# Reworking a helical minibinder against a mycobacterial DUF3168 protein

A tryptophan on a β-strand marks this site on the target, a DUF3168 domain-containing protein from Mycobacterium. Glutamates flank it, and nearby loops mix hydrophobic and charged side chains. The binder is a 63-residue minibinder. All structures and binding outcomes here are computed, not measured.

Target sequence: MTAELLDQDATDAERLIIAWLGPLEYRLATERKSGDPLPMVIVNEITATEDSQQISAYPVVSLHILAATVAEVKTAASRVHRRMLLLARDPLQDIVLSDDSTMSIEWLETLERPHAEYYSDTVKQRIGRYEMGVPFTDTEGE

Starting binder: DDDILVQLIEDLRELIELAKEYKDSGNDDIYQYLLPEVKELYKAIQEEYYESEEEEEKRDRRR

Computed backbone of the complex, before any changes:
């Protein structure tokens, strides 16, 4: 949906995954605001500064898939997970971000397949978590 | 010496380029075979590189 500026506080991993999921045409964001329409996918990187253990040594993104019904959230989670598996199968591709820069990863691995987690009485949620390796340094700047 | 880490990173870069060459030439089976090796080498380098550098208190930032 939005070709708008991504969240200015979004991390590189969040920006990459949001761009990767764009073709699914769900609403993508790094947080849910009150009244945001459903379905949507929230993309959050788990950071090391919160005392995460070994997992914080690599970027981990948590994908929170939200929808109004169980059927809808299961469909959306299946489509999201399948698309993440495509990236895992071909991680070395260049991904074009919203600012026309490109970024790649070097590997991606599923830590938790999307599974049901309570969100609220009226919103159904499934959460998946994915770990990735970003290139070490060979940077062209950003 | 610390040159071992530099060599390992160069080896990873070469492995990635090799994998991309196989993919570009249509050898998808070999590309897929190499991806686990890329991941394994990446993780070994990350653990050794950041563990040894981070134990010099890289988390400890000056104000």
């Amino acid at each position: 949906m939005t070709a708008e500026l991504l969240d200015q506080d979004a991390t590189d991993a969040e920006r990459l995954i949001i761009a990767w999921l764009g073709p699914l045409e769900y609403r993508l964001a790094t947080e849910r605001k009150s009244g945001d329409p459903l379905p949507m996918v929230i993309v959050n990187e788990i950071t090391a500064t919160e005392d995460s253990q070994q997992i914080s040594a690599y970027p981990v993104v948590s994908l929170h898939i939200l929808a109004a019904t169980v059927a809808e959230v299961k469909t959306a989670a299946s489509r999201v997970h399948r698309r993440m598996l495509l990236l895992a199968r071909d991680p070395l591709q260049d991904i074009v971000l919203s600012d026309d820069s490109t970024m790649s990863i070097e590997w991606l691995e599923t830590l938790e397949r999307p599974h049901a987690e309570y969100y609220s009485d009226t919103v159904k949620q499934r959460i998946g978590r994915y770990e990735m390796g970003v290139p070490f340094t060979d940077t062209e700047g950003e | 010496d610390d040159d071992i880490l530099v060599q390992l990173i160069e080896d990873l870069r070469e492995l990635i380029e090799l994998a991309k060459e196989y993919k570009d030439s249509g050898n998808d089976d070999i590309y897929q075979y190499l991806l686990p090796e890329v991941k394994e080498l990446y993780k070994a380098i990350q653990e050794e590189y950041y563990e040894s550098e981070e134990e010099e208190e890289k988390r400890d930032r000056r104000r």

Helix 2 of the binder lays Lys39, Tyr42 and Lys43 against that tryptophan, target Trp107. Binder Ile16, Lys20, Tyr31 and Leu35 gather around target Leu92, while binder Lys23 pairs with target Asp90 in the same loop.

## Tyr42→Phe, Lys43→Arg, Tyr50→Lys

This triple mutant is predicted to bind the target far less avidly than the starting design. On helix 2, Phe42 keeps most of the tyrosine's packing but has no hydroxyl to bond with the backbone of target Val134. Arg43 leaves target Trp107 and only grazes target Tyr58, and position 50 makes no lasting contact either way. The missing hydroxyl is a plausible cause, though it is not tested alone.

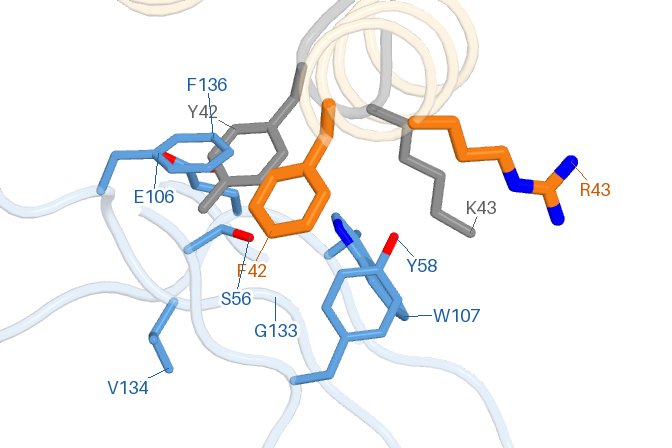
Tyr42→Phe and Lys43→Arg near target Tyr58, Trp107 and Val134, with old side chains gray, new ones orange and target residues blue. Here and below, any dashes link polar atoms that lie close in one sampled model; the discussion ignores those that don't recur across predictions.

## Tyr31→Pro, Gln46→Ser, Tyr50→Asn

Predicted affinity class for these helix 2 substitutions: severely compromised. Tyr31 normally hydrogen-bonds to target Asp90, and Gln46 rests on target Tyr58 and Phe136. The variant cannot be placed reliably, so its contacts are unknown. Proline removes the aromatic ring and, lacking an amide hydrogen, may also disturb the helix.

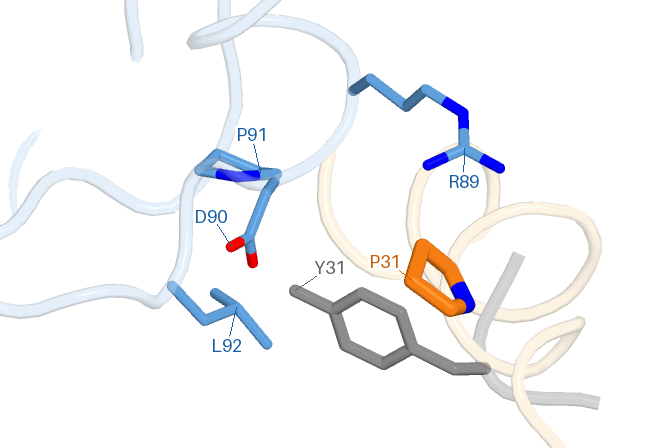
Tyr31→Pro, overlaid on the earlier design's pose, beside target Asp90 and Leu92.

## Leu35→Arg, Lys39→Phe, Ile45→Val

After these substitutions, the binder is expected to hold the target much more loosely than the starting design does. No dependable binding mode emerges. Arginine brings charge to where Leu35 meets target Pro91 and Leu92, phenylalanine cannot replace the salt bridge from Lys39 to target Glu109, and valine shortens the side chain facing target Phe136. Any of these helix 2 changes could contribute.

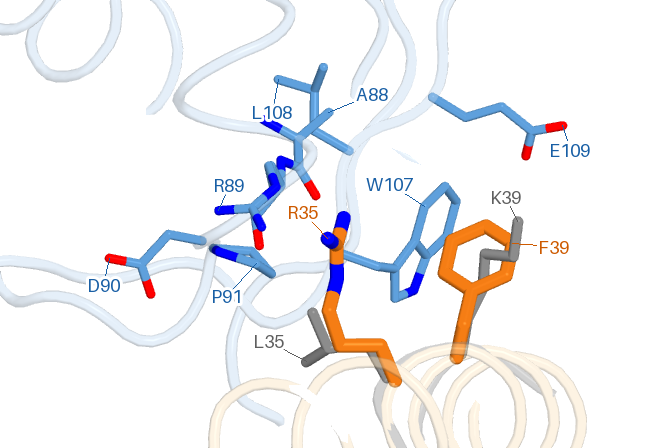
Leu35→Arg and Lys39→Phe, overlaid on the earlier design's pose, near target Pro91, Trp107 and Glu109.

## Ile16→Val, Tyr49→Ser

Predicted effect on affinity of this pair: beneficial. On helix 1, Val16 keeps the isoleucine's contact with target Leu92 but no longer reaches target Glu106. Position 49, on helix 2, has no stable partner before or after. The contacts do not explain the gain. Both substitutions are carried forward.

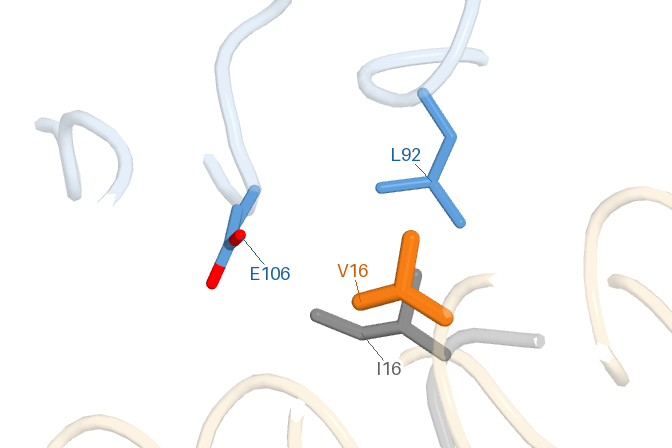
Ile16→Val beside target Leu92 and Glu106.

## Ile9→Ala, Leu12→Arg, Lys20→Arg, Lys23→Arg

This helix 1 variant shows better predicted binding than the best design so far, and all four substitutions are kept. Where Leu12 lay against target Phe136, Arg12 hydrogen-bonds to target Ser56 and the backbone of target Ile55. Arg20 stays on target Leu92 and adds a hydrogen bond to target Ser104. Arg23 retains the salt bridge to target Asp90 and spreads onto target Leu92 and Gln93. Position 9, previously unengaged, now brushes target Ile55.

The binder also shifts. Its Leu5 meets target Gln53 and Ile55 and its Val16 reaches target Glu106, while its Tyr42 leaves target Phe136 and its Lys43 leaves target Tyr58. Arginine's reach and hydrogen-bond donors probably suit these polar loops, but no single substitution can take the credit.

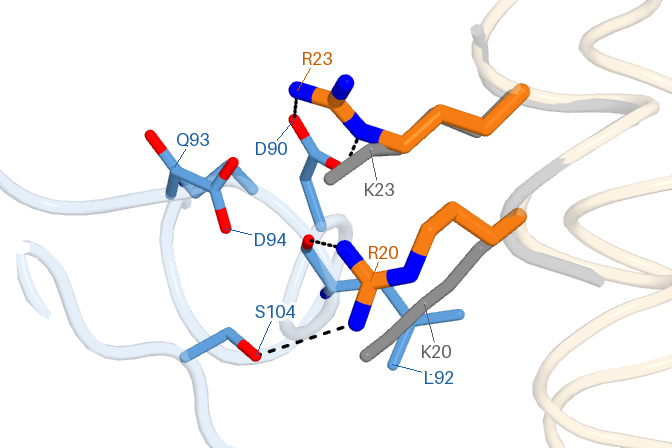
Lys23→Arg and Lys20→Arg near target Asp90, Leu92 and Ser104, with the old binder overlaid on the new pose.

## Arg20→His, Gln32→Met, Gln46→Glu, Glu53→Asn

This mutant is expected to bind less avidly than the best design so far. His20 still touches target Leu92 but loses the hydrogen bond to target Ser104. Met32 cannot bond to the backbone of target Arg89, and Asn53 touches target Ser52 without the glutamate's hydrogen bond. Position 46 stays marginal beside target Tyr58. Binder Asp28 also loses its salt bridge to target Arg89, so accumulated polar losses may explain the decline.

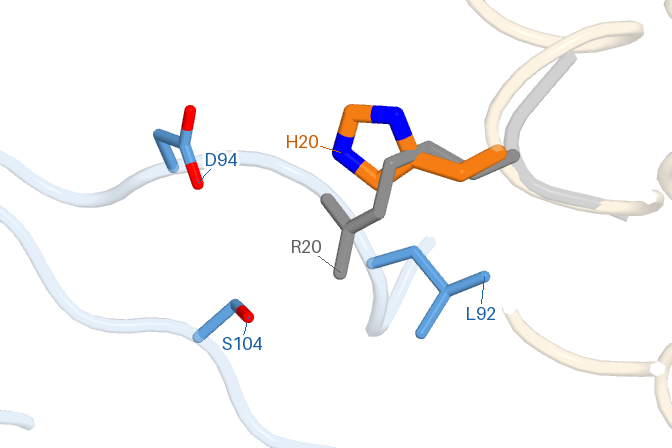
Arg20→His near target Leu92, Asp94 and Ser104.

## Val16→Ala, Arg23→Glu, Gln32→Tyr, Ile45→Met

The predicted affinity for this set is badly compromised, and the bound arrangement is uncertain. Glu23 would put a negative charge opposite target Asp90, the arginine's former partner, making repulsion a reasonable suspect. The other substitutions alter residues that touch target Leu92 and Glu106 (Val16), target Arg89 (Gln32) and target Ile55 (Ile45), and may share the blame.

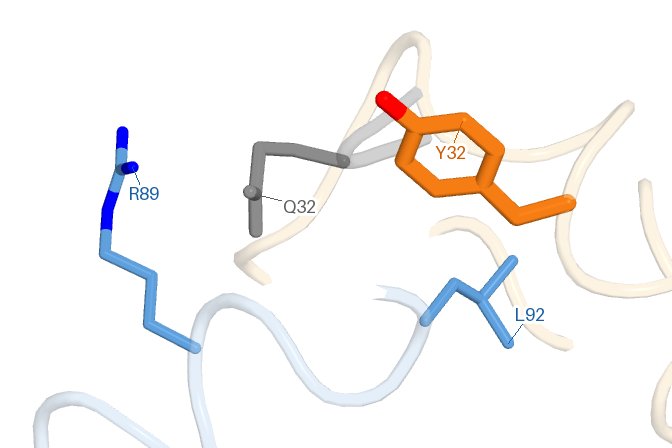
Gln32→Tyr, overlaid on the earlier design's pose, near target Arg89 and Leu92.

## Arg23→Met, Tyr42→His

After this pair, the modelled binder holds on far more loosely than the best design so far. Neutral Met23 keeps target Leu92 but gives up target Asp90 and Gln93. His42 still engages target Tyr58, Glu106 and Trp107, yet the smaller ring loses target Ser56, Gly133 and Val134. Binder Arg12 also loses its hydrogen bonds to target Ile55 and Ser56, suggesting that the disturbance spreads.

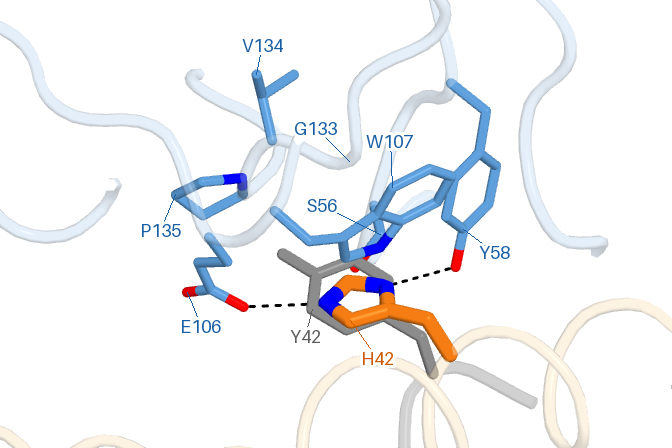
Tyr42→His among target Tyr58, Glu106, Trp107 and Val134.

## Leu5→Phe, Lys39→Asn

Computed effect on affinity of these substitutions: detrimental. Phe5, early in helix 1, covers target Gln53 and Ile55 as leucine does. Asn39 remains against target Trp107 but forfeits the salt bridge to target Glu109. Binder Lys43 picks up that glutamate, while binder Leu35 slips off target Leu92. The replacement charge pair apparently does not make up for the losses.

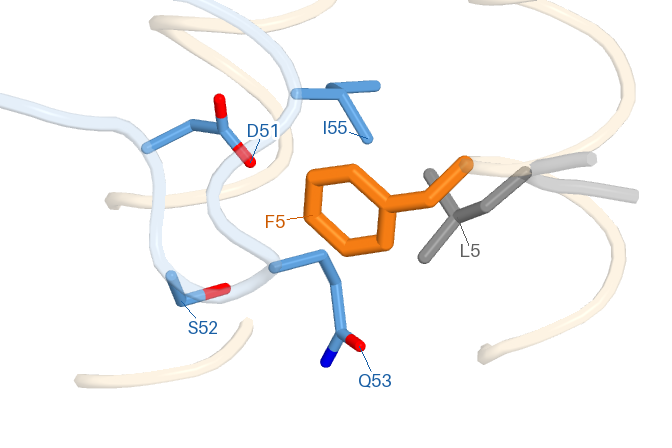
Leu5→Phe beside target Gln53 and Ile55.

## Tyr31→Phe, Ser49→Asp

This variant shows much poorer predicted binding. Tyr31 hydrogen-bonds to target Asp90 and the backbone of target Leu92, whereas Phe31 has no hydroxyl and settles against target Arg89 and Pro91. Asp49 keeps the serine's hydrogen bond to target Ser52 and also bonds to that residue's backbone. On helix 1, binder Arg12 and Arg20 lose bonds to target Ile55 and Ser104, respectively. The hydroxyl may help hold the binder in register, though Asp49 could also be responsible.

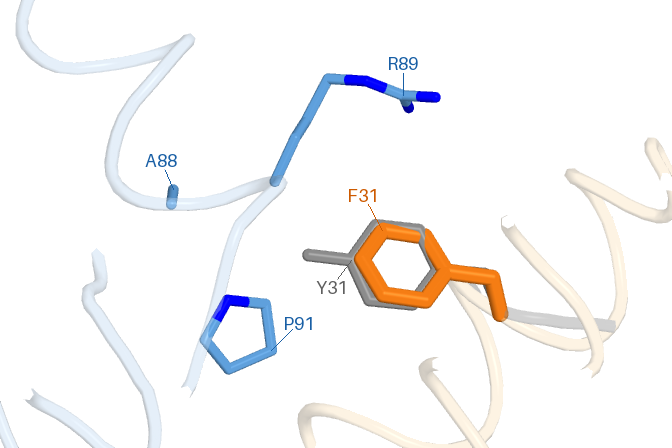
Tyr31→Phe near target Arg89 and Pro91, with the old binder overlaid on the new pose.

## Gln32→Asp, Leu35→Trp, Tyr42→Arg

This mutant is predicted to bind far less avidly than the best design so far. Its placement is unreliable, leaving only the old contacts to reason from. Aspartate may be too short for the bond from Gln32 to the backbone of target Arg89, and tryptophan may crowd the space Leu35 fills by target Pro91 and Leu92. Arginine replaces the ring seated against target Tyr58 and Trp107 with a flexible, charged chain.

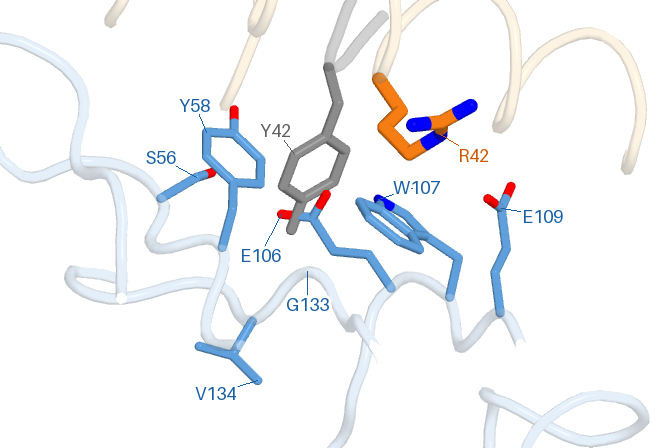
Tyr42→Arg near target Tyr58, Glu106, Trp107 and Glu109.

## Leu5→Tyr, Tyr31→Arg

Expected affinity class for this pair: heavily compromised. Tyr5 keeps target Gln53 but loses target Ile55. Arg31 forms a salt bridge with target Asp90 while giving up the tyrosine's contacts with target Leu92. Binder Arg23 meanwhile detaches from target Asp90, Leu92 and Gln93, so the new arginine seems to displace an existing charge pair.

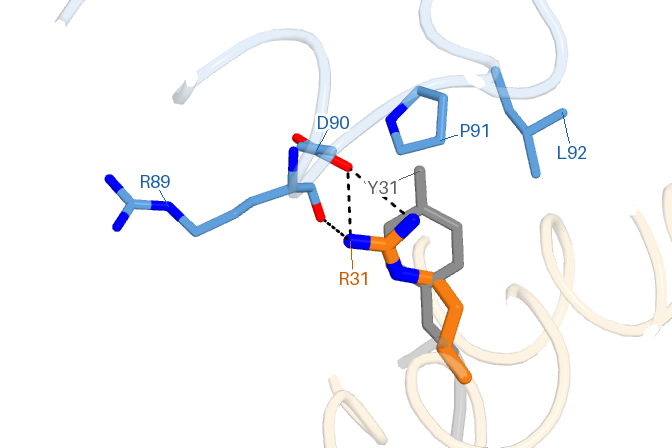
Tyr31→Arg beside target Asp90 and Leu92.

## Asp1→Ser, Val38→Ile, Ser52→Val

After these substitutions, the binder is predicted to hold the target more tightly than the best design so far, and all three are carried forward. On helix 2, binder Val52 rests against target Gln53, which the serine only skimmed. Nearby, binder Ser49 gains hydrogen bonds to target Asp51 and, through its own backbone, target Ser52. Position 1 still lacks a steady partner, and position 38 still only grazes target Glu106. Closer seating of this end of helix 2 is a likely reason, although Val52 is not tested alone.

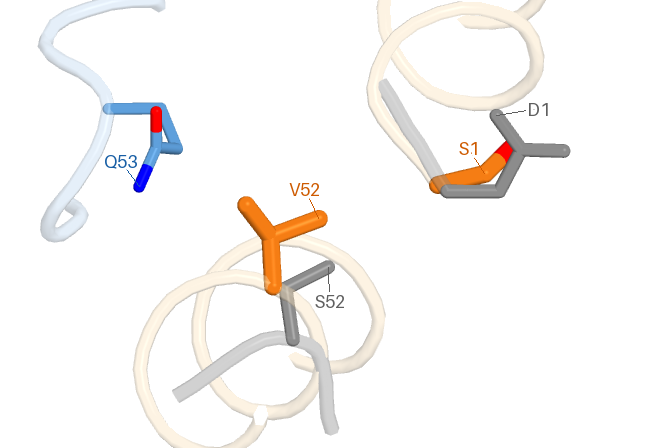
Ser52→Val and Asp1→Ser, shown with target Gln53.

## Arg12→His, Glu53→Ser

The expected effect of this pair on affinity is detrimental. Arg12 spans target Ile55, Ser56 and Pro135 and forms a salt bridge with target Glu106, while His12 only hydrogen-bonds to that glutamate. Binder Ser53 trades packing against target Ser52 for hydrogen bonds to target Ser52 and Gln53. These apparently fail to compensate for the arginine's reach and charge.

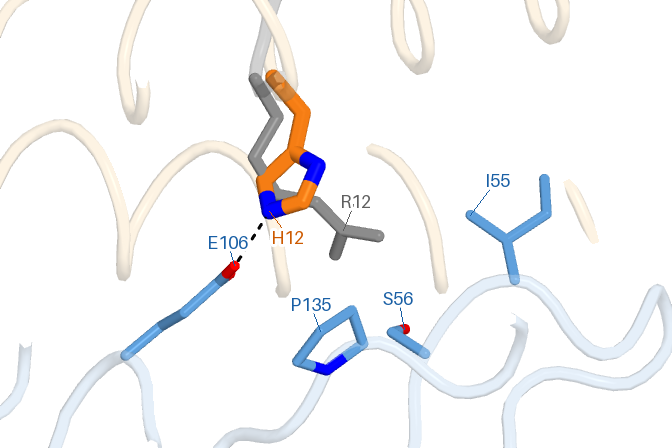
Arg12→His among target Ile55, Ser56, Glu106 and Pro135.

## Asp2→Tyr, Arg23→Lys, Tyr42→Gln, Glu56→Lys

This variant shows far poorer computed binding. Tyr2 gains contact with target Gln53, while Lys56 loses the glutamate's faint touch there. Lys23 preserves the salt bridge to target Asp90 but not the packing around it. Gln42 hydrogen-bonds to target Glu106 and Trp107 but loses target Ser56 and Val134, and binder Arg12 again releases target Ile55 and Ser56. Polar groups alone seem a poor substitute for the tyrosine's shape.

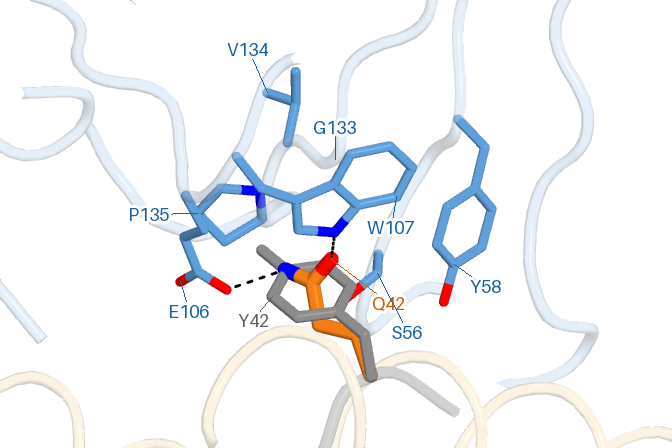
Tyr42→Gln among target Tyr58, Glu106, Trp107 and Val134.

## Tyr42→Ser, Gln46→His, Val52→Leu, Glu56→Leu

This mutant is expected to bind much less avidly than the best design so far. Of the tyrosine's partners, Ser42 retains only target Trp107. His46 reaches target Thr49 and sits more fully on target Tyr58, but Leu52 and Leu56 both lose touch with target Gln53. Binder Lys43 gains a salt bridge to target Glu109, while binder Leu5 and Arg12 let go of target Ile55. Vacating the tyrosine's space probably contributes to the drop.

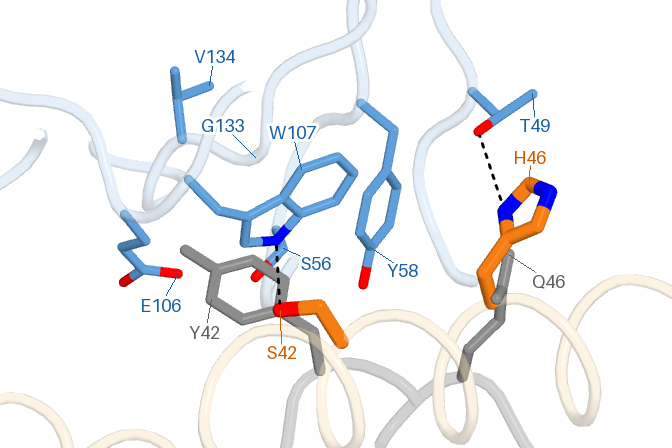
Tyr42→Ser and Gln46→His near target Thr49, Tyr58 and Trp107.

## The resulting design

The best design overall is the one that adds Asp1→Ser, Val38→Ile and Ser52→Val to the earlier Ile16→Val, Tyr49→Ser, Ile9→Ala, Leu12→Arg, Lys20→Arg and Lys23→Arg. It is predicted to bind far better than the starting design, with a confidently modelled interface.

Final binder: SDDILVQLAEDRRELVELAREYRDSGNDDIYQYLLPEIKELYKAIQEESYEVEEEEEKRDRRR

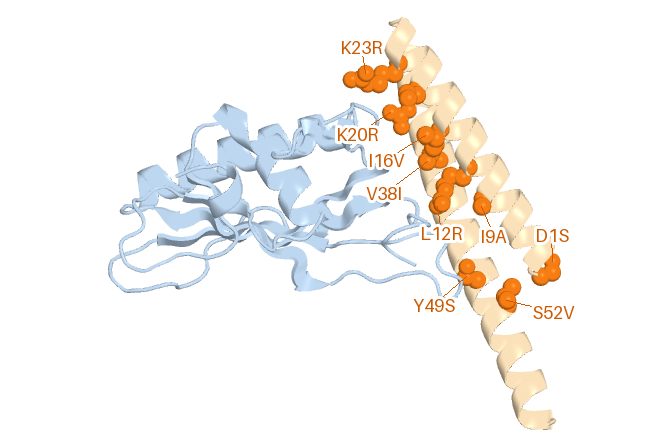
The final complex, with the target pale blue, the binder pale orange and side chains that differ from the start as orange spheres.

## What this target wants

The predictions favor tyrosine at binder position 42, where it packs against target Tyr58, Trp107 and Gly133 and bonds to the backbone of target Val134. They also favor tyrosine at position 31, against target Asp90 and Leu92. Every variant replacing either fares far worse, even with phenylalanine, though each carries other substitutions too.

Around these rings, the predictions favor long, positive side chains: binder Arg12, Arg20, Arg23 and Lys39 face target Glu106, Asp94, Asp90 and Glu109, respectively. Modest aliphatic residues suit the packing sites, with binder Val16 and Leu35 at target Leu92, binder Leu5 and Ile45 at target Ile55, and binder Val52 at target Gln53. Polar residues secure the edges, with binder Asp28 and Gln32 at target Arg89 and binder Ser49 at target Asp51 and Ser52.

As far as grouped substitutions can show, the predictions argue against removing either tyrosine's ring or hydroxyl, shortening the arginines, neutralizing or reversing the positive charges that face target carboxylates, and placing a bulky or charged side chain at binder position 35.